# Tuning a minibinder against sporulation initiation phosphotransferase B

The target was sporulation initiation phosphotransferase B from Bacillaceae.

Target sequence: MKYKWNTIDLLRHARHDWLNQLQLIKGNLSLDKTDRAKEIIDEVVQHAKNEAKISNLRMPLMAELFMTYNWQQNTYRIDYEVIGEERDLSNYDRPLYEWTSHFLIQLEKCIVLDGEPHLMVTIQLLNSQVRVSFDFAGKLGGVSSIDGWDKSLIPVHNSISIIESYYKEEELLYILCLG

Starting binder, 64 residues: DRERLRERFRDVLRKIMGDDDDDEIDEIVEEFMGFSPEIAEKIADILQALHNGDFDKAEEILDQ

Computed backbone of the complex, before any changes:
Amino acid sequence: MKYKWNTIDLLRHARHDWLNQLQLIKGNLSLDKTDRAKEIIDEVVQHAKNEAKISNLRMPLMAELFMTYNWQQNTYRIDYEVIGEERDLSNYDRPLYEWTSHFLIQLEKCIVLDGEPHLMVTIQLLNSQVRVSFDFAGKLGGVSSIDGWDKSLIPVHNSISIIESYYKEEELLYILCLG
Amino acid sequence: DRERLRERFRDVLRKIMGDDDDDEIDEIVEEFMGFSPEIAEKIADILQALHNGDFDKAEEILDQ
Repeated sequence: MKYKWNTIDLLRHARHDWLNQLQLIKGNLSLDKTDRAKEIIDEVVQHAKNEAKISNLRMPLMAELFMTYNWQQNTYRIDYEVIGEERDLSNYDRPLYEWTSHFLIQLEKCIVLDGEPHLMVTIQLLNSQVRVSFDFAGKLGGVSSIDGWDKSLIPVHNSISIIESYYKEEELLYILCLG
Repeated sequence: DRERLRERFRDVLRKIMGDDDDDEIDEIVEEFMGFSPEIAEKIADILQALHNGDFDKAEEILDQ
């Protein structure tokens, strides 16, 4: 079910995320775990960098999805990164958002609540193409629940194609090419 | 000076998180200041660099 955000809700969630990260840093420093505290700070820096990059791709629907997904009490967490030189991807925002939303819903239906399931989404800005990879690590229920995914996830928009997909034990991967 | 550092740290947090609840911001500032003013200053400098969009500077400070 899609959650509609207003501006105040977004600001409150962002504030709480910052407070949580600052408390984790302080907690590890108080326990003399300096290396762990440095790792957390580096993760904060990289997240802020990725946030700036996604905001500059002119994909407001995708940016909102990435920034707010983990606030929705879902069964798995997502992370994202943007690699490469910034460019205007506004023509792909809606079709990529629709595909990604369907993918996230299908994934949620199949997840076994065991361990810490996690999705990593990487946007690679190559010279002549853009690739978006969806790399899930976690247990999925039953192999048969995945068999129809290639058919159910066929992109509707001609400028988006699946160039790779596979499932191996506790990893599921889809790679899209834009344009 | 500790009082100047507190104010600078508070100001950076307000810029990043908004100033809806200064009590929570003040609590965080005092927790870091109580542990180590040197580390609090480093954190404040990293946060200021992030606010400015200077990610290279934030990484440099972290490596020190």

Every structure and binding outcome here is a prediction from a computed model of the interface, with nothing measured.

## Candidate 1: D21Q

The binder's Asp21, in the loop after the first helix, made a backbone hydrogen bond with the target's Arg15. Comparing D21Q with the starting design, the predicted advantage went to the starting design.

Gln21 found no stable partner. The binder's Glu24 also lost its salt bridge to Arg15, and its Met17 slipped off Arg15 and Trp18, despite added contacts with the target's Lys26 and Leu29. Removing a negative charge near the arginine may have loosened this end of the interface.

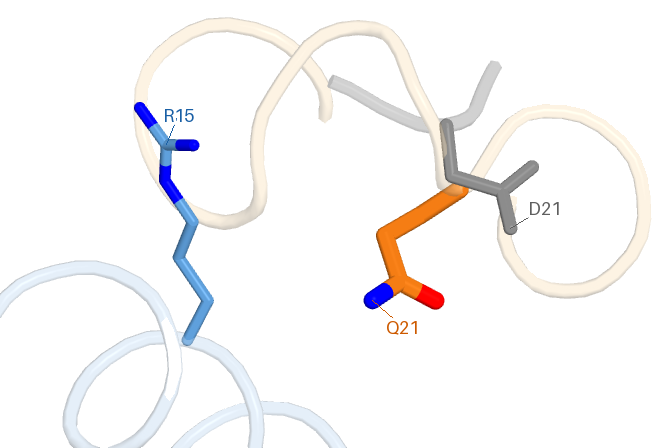
D21Q beside the target's Arg15, with the old side chain in gray, the new one in orange and the target in blue. These views use one predicted model apiece and draw its polar contacts as dashes; only those that persist from model to model count as bonds in the text.

## Candidate 2: A58L

Ala58, in the binder's fourth helix, rested against the target's Val45. With A58L, predicted binding was sharply diminished.

The model could no longer place the binder reliably. Leucine is hydrophobic like valine, but a spot that suits alanine's methyl group may have no room for a branched chain.

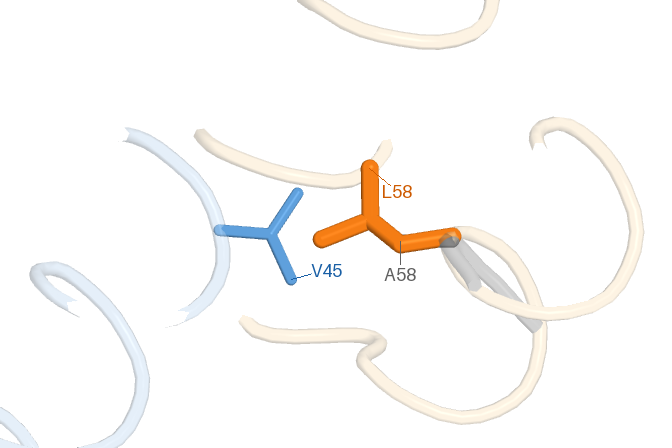
A58L with the target's Val45.

## Candidate 3: A58R

The same alanine, facing the target's Val45, became arginine. The A58R variant was predicted to lose much of its affinity.

Again, no dependable arrangement emerged. Leucine and arginine differ in charge, but both are much larger than alanine, so crowding was the simplest shared explanation.

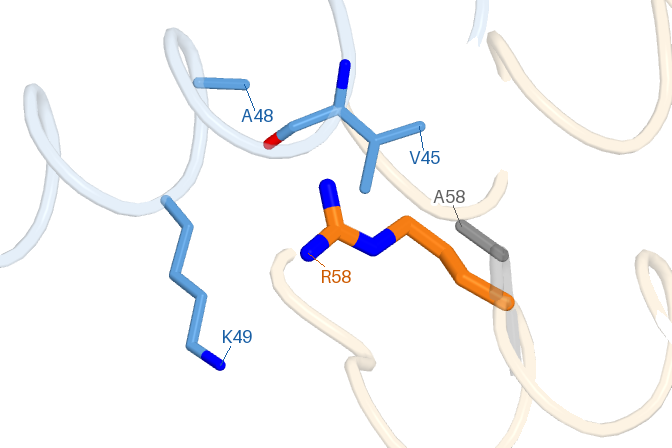
A58R laid onto the earlier design's pose, with the target's Val45, Ala48 and Lys49.

## Candidate 4: E24F, I25Y, I28Q and L62Q

In the binder's second helix, Glu24 formed a salt bridge with the target's Arg15 and touched Leu19, Ile25 leaned on Arg15, and Ile28 met Leu19, Leu22 and Gln23. The binder's Leu62, in the fourth helix, lay against the target's Lys38, Ile41 and Asp42. For predicted binding, these four substitutions together were strongly detrimental.

Phe24 still touched Leu19 but could not form a salt bridge, and Tyr25 had no lasting contact. Gln28 left the leucines and hydrogen-bonded to the target's Gln23 and Lys26, while Gln62 bonded to the Lys38 backbone and stayed against Ile41. The new hydrogen bonds apparently did not repay the lost charge pairing and hydrophobic contact, though no single substitution could be blamed.

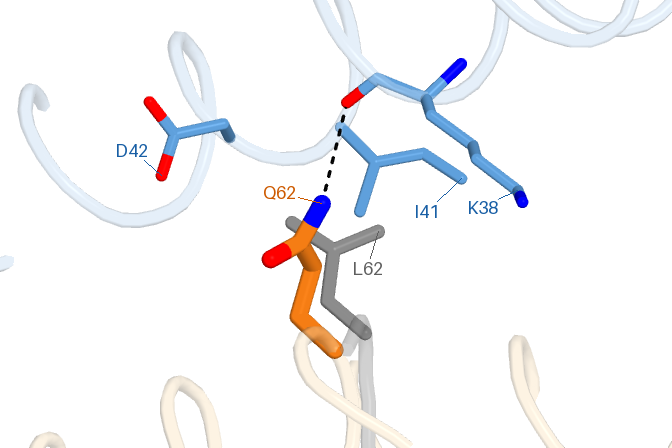
L62Q with the target's Lys38, Ile41 and Asp42.

## Candidate 5: I46K

Ile46, in the binder's third helix, sat against the target's Ile41. The predicted binding verdict on I46K was highly unfavorable.

The complex had no convincing modeled arrangement. Burying a charge against a hydrophobic side chain means stripping away its water with little in return, which probably counted against lysine.

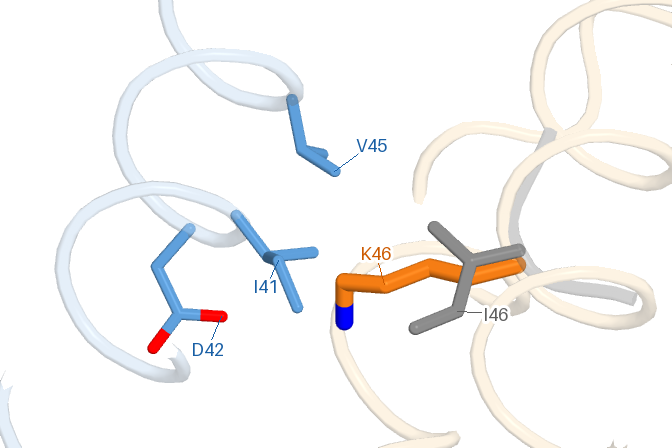
I46K with the target's Ile41, Asp42 and Val45.

## Candidate 6: G18Q, I39E, A58E and E59L

The binder's loop residue Gly18 hydrogen-bonded through its backbone to the target's Arg15, and Ile39, in the third helix, touched Leu29. In the fourth helix, Ala58 met the target's Val45 and Glu59 hydrogen-bonded to Gln46. This variant was expected to bind far more weakly than the current lead, still the starting design.

Its placement was too uncertain to read contacts from. A58E fitted the earlier trouble with larger residues at 58, but the other substitutions could also have contributed.

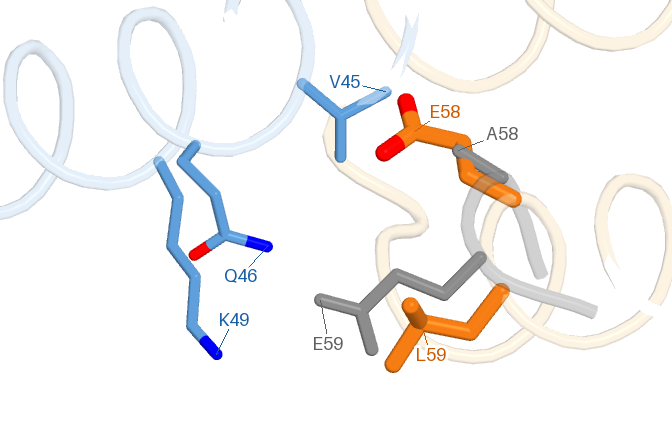
E59L and A58E laid onto the earlier design's pose, with the target's Val45, Gln46 and Lys49.

## Candidate 7: F55A

Phe55, in the binder's fourth helix, covered the target's Ala48, Lys49 and Ala52. Between F55A and the current lead, the lead had a large predicted advantage.

The variant did not settle into a credible complex. The target's small alanines probably leave a shallow surface that an aromatic ring can cover and a methyl group cannot.

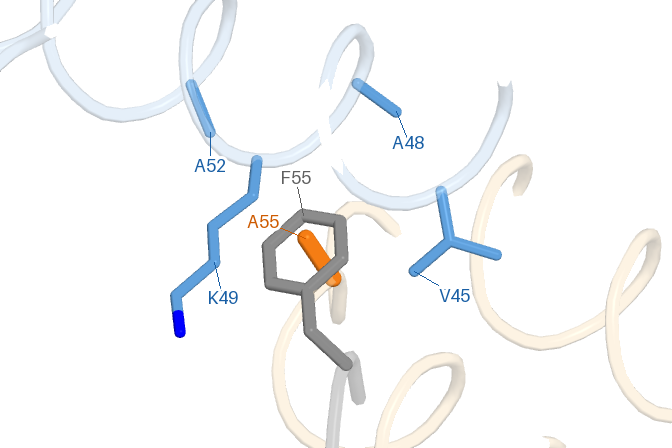
F55A with the target's Val45, Ala48, Lys49 and Ala52.

## Candidate 8: I46V

The binder's Ile46, the neighbor of the target's Ile41, was shortened by one carbon. With I46V, predicted binding was diminished.

Val46 only grazed the target's Ile41 and Val45, and a new salt bridge between the binder's Asp21 and the target's Arg15 did not compensate. Valine cost less than lysine had, suggesting that this position needed both hydrophobic character and enough reach.

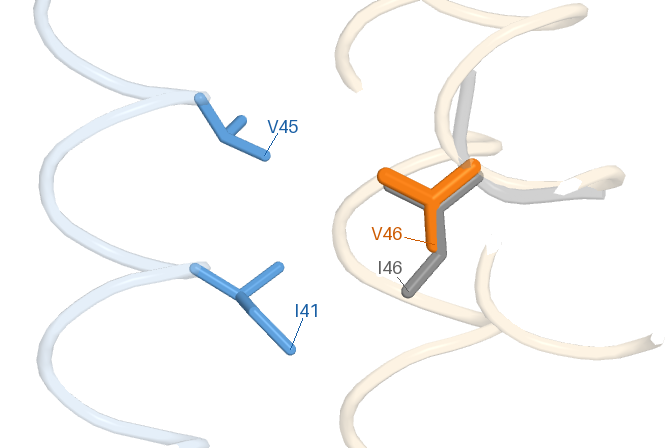
I46V with the target's Ile41 and Val45.

## Candidate 9: I16M, D22N, E24L and L50F

The binder's Ile16, in the first helix, touched the target's Trp18. In the second helix, Asp22 brushed Arg15, while Glu24 paired with it and touched Leu19. The binder's Leu50, in the third helix, met the target's Val45 and Ala48. The combined variant lost a great deal of predicted affinity.

No trustworthy binding position was found. Removing two acids near Arg15 or crowding position 50 could each have hurt, but their effects could not be separated.

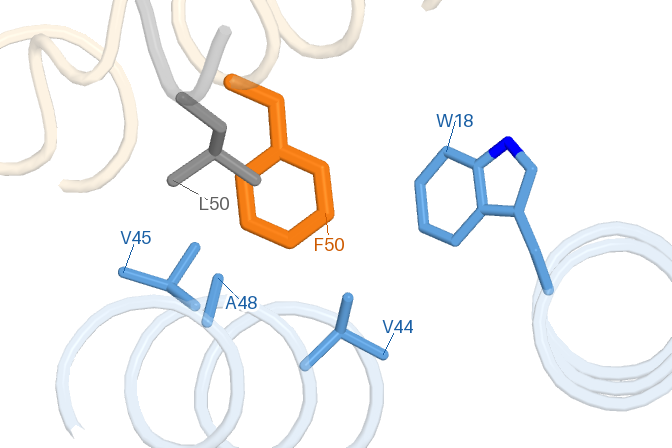
L50F with the target's Trp18, Val44, Val45 and Ala48.

## Candidate 10: M17I

Met17, in the binder's first helix, lay across the target's Arg15, Trp18 and Leu19. For predicted binding, M17I was about neutral, and it was not kept.

Ile17 reached the same residues, so either hydrophobic shape seemed to serve. A few contacts elsewhere disappeared, including the binder's Glu24 salt bridge to Arg15, which suggested that this bridge was not indispensable.

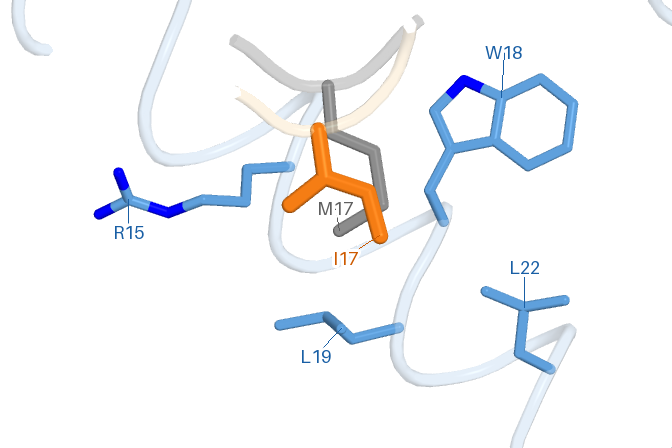
M17I with the target's Arg15, Trp18, Leu19 and Leu22.

## Candidate 11: L62N

The binder's Leu62 lay against the target's Lys38, Ile41 and Asp42, a largely polar patch. The predicted verdict on L62N was favorable, and this variant became the current lead.

Asn62 stayed against Lys38 and Ile41 while hydrogen-bonding to the Lys38 backbone and to Asp42. Its short amide probably satisfied polar groups that leucine could only cover. Gln62 in candidate 4 had made the backbone bond but not the one to Asp42, and its companions obscured its own effect.

Elsewhere, the binder's Leu47 gained the target's Leu22 and its Glu59 gained Val45, while its Ile39 and Ile43 lost their hold on Leu29 and Ile41. The binder's Asp63 came near the like-charged Asp42.

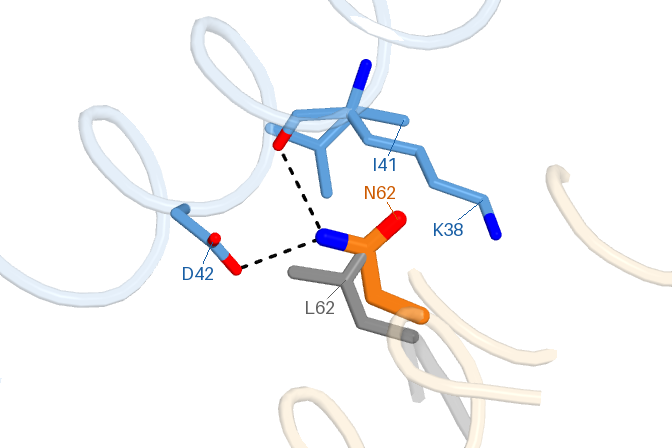
L62N with the target's Lys38, Ile41 and Asp42.

## Candidate 12: E31D, F32H, I39M and E59R

In the binder's second helix, Glu31 hydrogen-bonded to the target's Gln23 and touched Lys26, while Phe32 nestled against Leu22, Ile25 and Lys26. The binder's Ile39 now only skimmed Leu29, and its Glu59 contacted Val45 and Gln46. The variant was expected to bind much more weakly than the current lead.

The model gave no firm placement. A more polar histidine facing the target's Leu22 and Ile25 was a plausible culprit, but F32H was never tried alone.

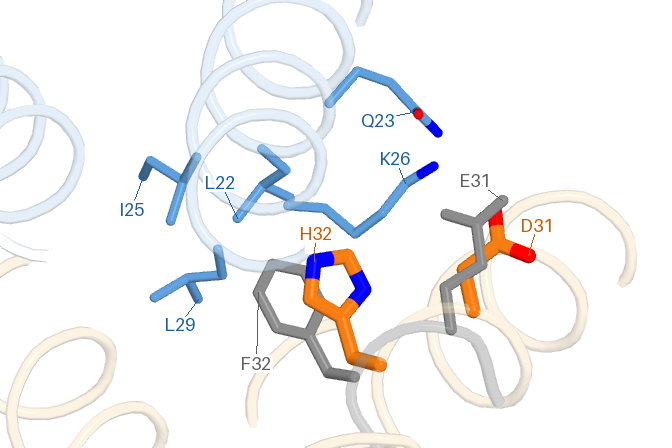
F32H and E31D laid onto the earlier design's pose, with the target's Leu22, Gln23, Ile25, Lys26 and Leu29.

## Candidate 13: L13Q, I16M, F55E and D63E

In the binder's first helix, Leu13 lightly touched the target's Leu22 and Ile16 met Trp18. In the fourth, Phe55 covered Ala48, Lys49 and Ala52, and Asp63 sat near the target's Asp42. Set against this variant, the current lead won the predicted binding comparison by a wide margin.

How the variant would sit was unresolved. Losing the ring at 55 was consistent with F55A, although the accompanying substitutions prevented a firm attribution.

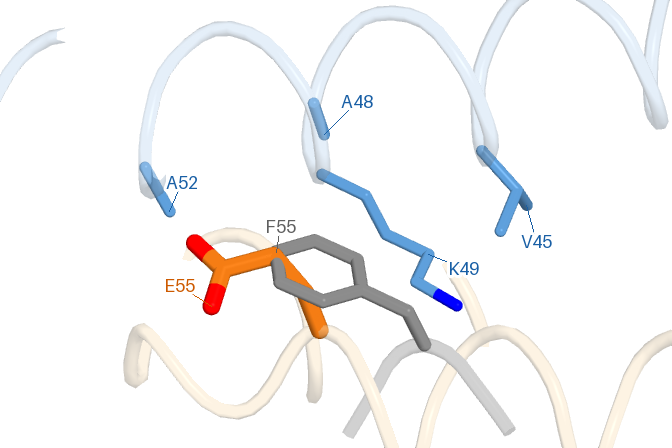
F55E with the target's Val45, Ala48, Lys49 and Ala52.

## Candidate 14: L47F

Leu47, in the binder's third helix, touched the target's Trp18 and Leu22. With L47F, predicted binding was roughly preserved, and the current lead stayed in place.

Phe47 kept both partners and reached the target's Ile25. Other contacts formed too, but the binder's Ile28 left Leu19 and its Glu31 lost the bond to Gln23. There seemed to be room for a ring, with gains and losses canceling.

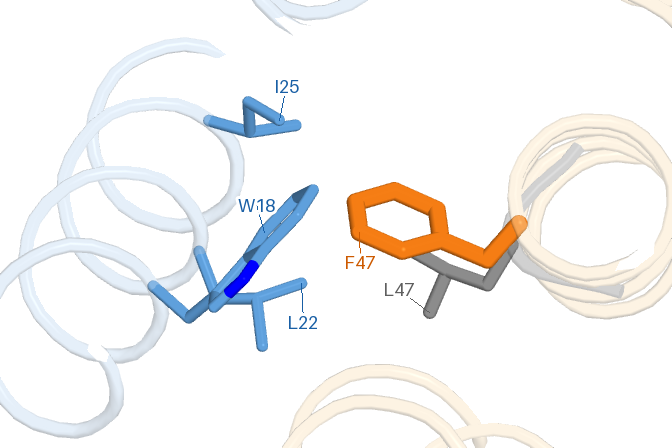
L47F with the target's Trp18, Leu22 and Ile25.

## Candidate 15: D20E, I28L, L50I and E59L

In the current lead, the loop residue Asp20 grazed the target's Arg15, and Ile28 met Leu19 and Leu22. The binder's Leu50 and Glu59 both touched the target's Val45, with Glu59 also bonding to Gln46. This variant gained predicted affinity and became the current lead.

Glu20 and Leu28 kept their predecessors' contacts. Ile50 added the target's Trp18 to Val45, and Leu59 gave up the hydrogen bond to lie against Asp42 and Val45. Better hydrophobic fit around Trp18 and Val45 was a reasonable explanation, but the credit belonged to the set. E59L had also appeared in candidate 6, so it evidently could be tolerated in different company.

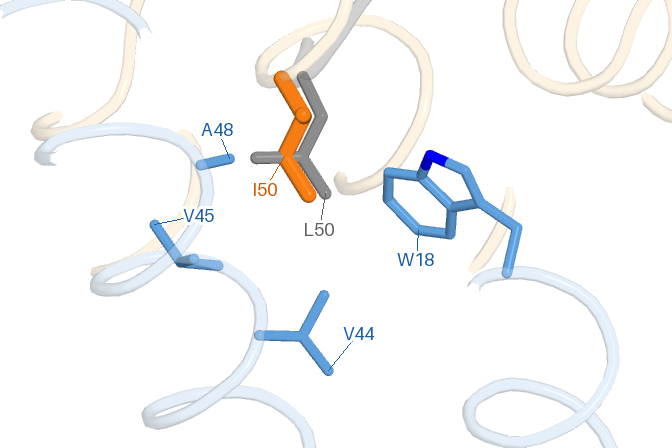
L50I with the target's Trp18, Val44, Val45 and Ala48.

## The final design

Candidate 15 was the best overall, carrying D20E, I28L, L50I, E59L and L62N. It had a confidently modeled interface and was predicted to bind far better than the starting design.

Final sequence: DRERLRERFRDVLRKIMGDEDDDEIDELVEEFMGFSPEIAEKIADILQAIHNGDFDKALEINDQ

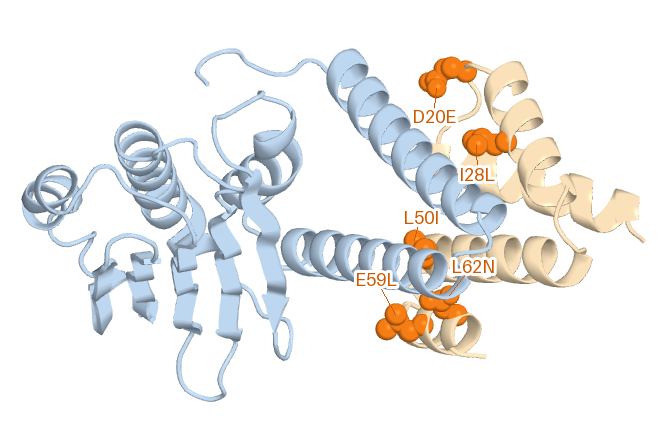
The final complex, with the target in pale blue, the binder in pale orange and the side chains that differ from the start as orange spheres.

## What this target wants from a binder

The predictions favored hydrophobic cover along the target's helices. Binder positions 16, 17, 28, 32, 35, 47 and 50 covered the stretch from Trp18 to Leu29, with methionine or isoleucine acceptable at 17 and leucine or phenylalanine at 47. Around the target's Ile41 to Ala52, the models preferred isoleucine at binder position 46, a large ring at 55 and a small alanine at 58, with Ile50 and Leu59 also meeting Val45.

At the polar edges, the predictions favored Asn62 facing the target's Lys38 and Asp42, and Asp21 near Arg15. The final binder also paired Glu24 with Arg15 and Glu31 with Lys26.

The substitutions to avoid, on these predictions, were bulk at 58, a charged or shorter residue at 46, removal of the ring at 55 and loss of the acid at 21.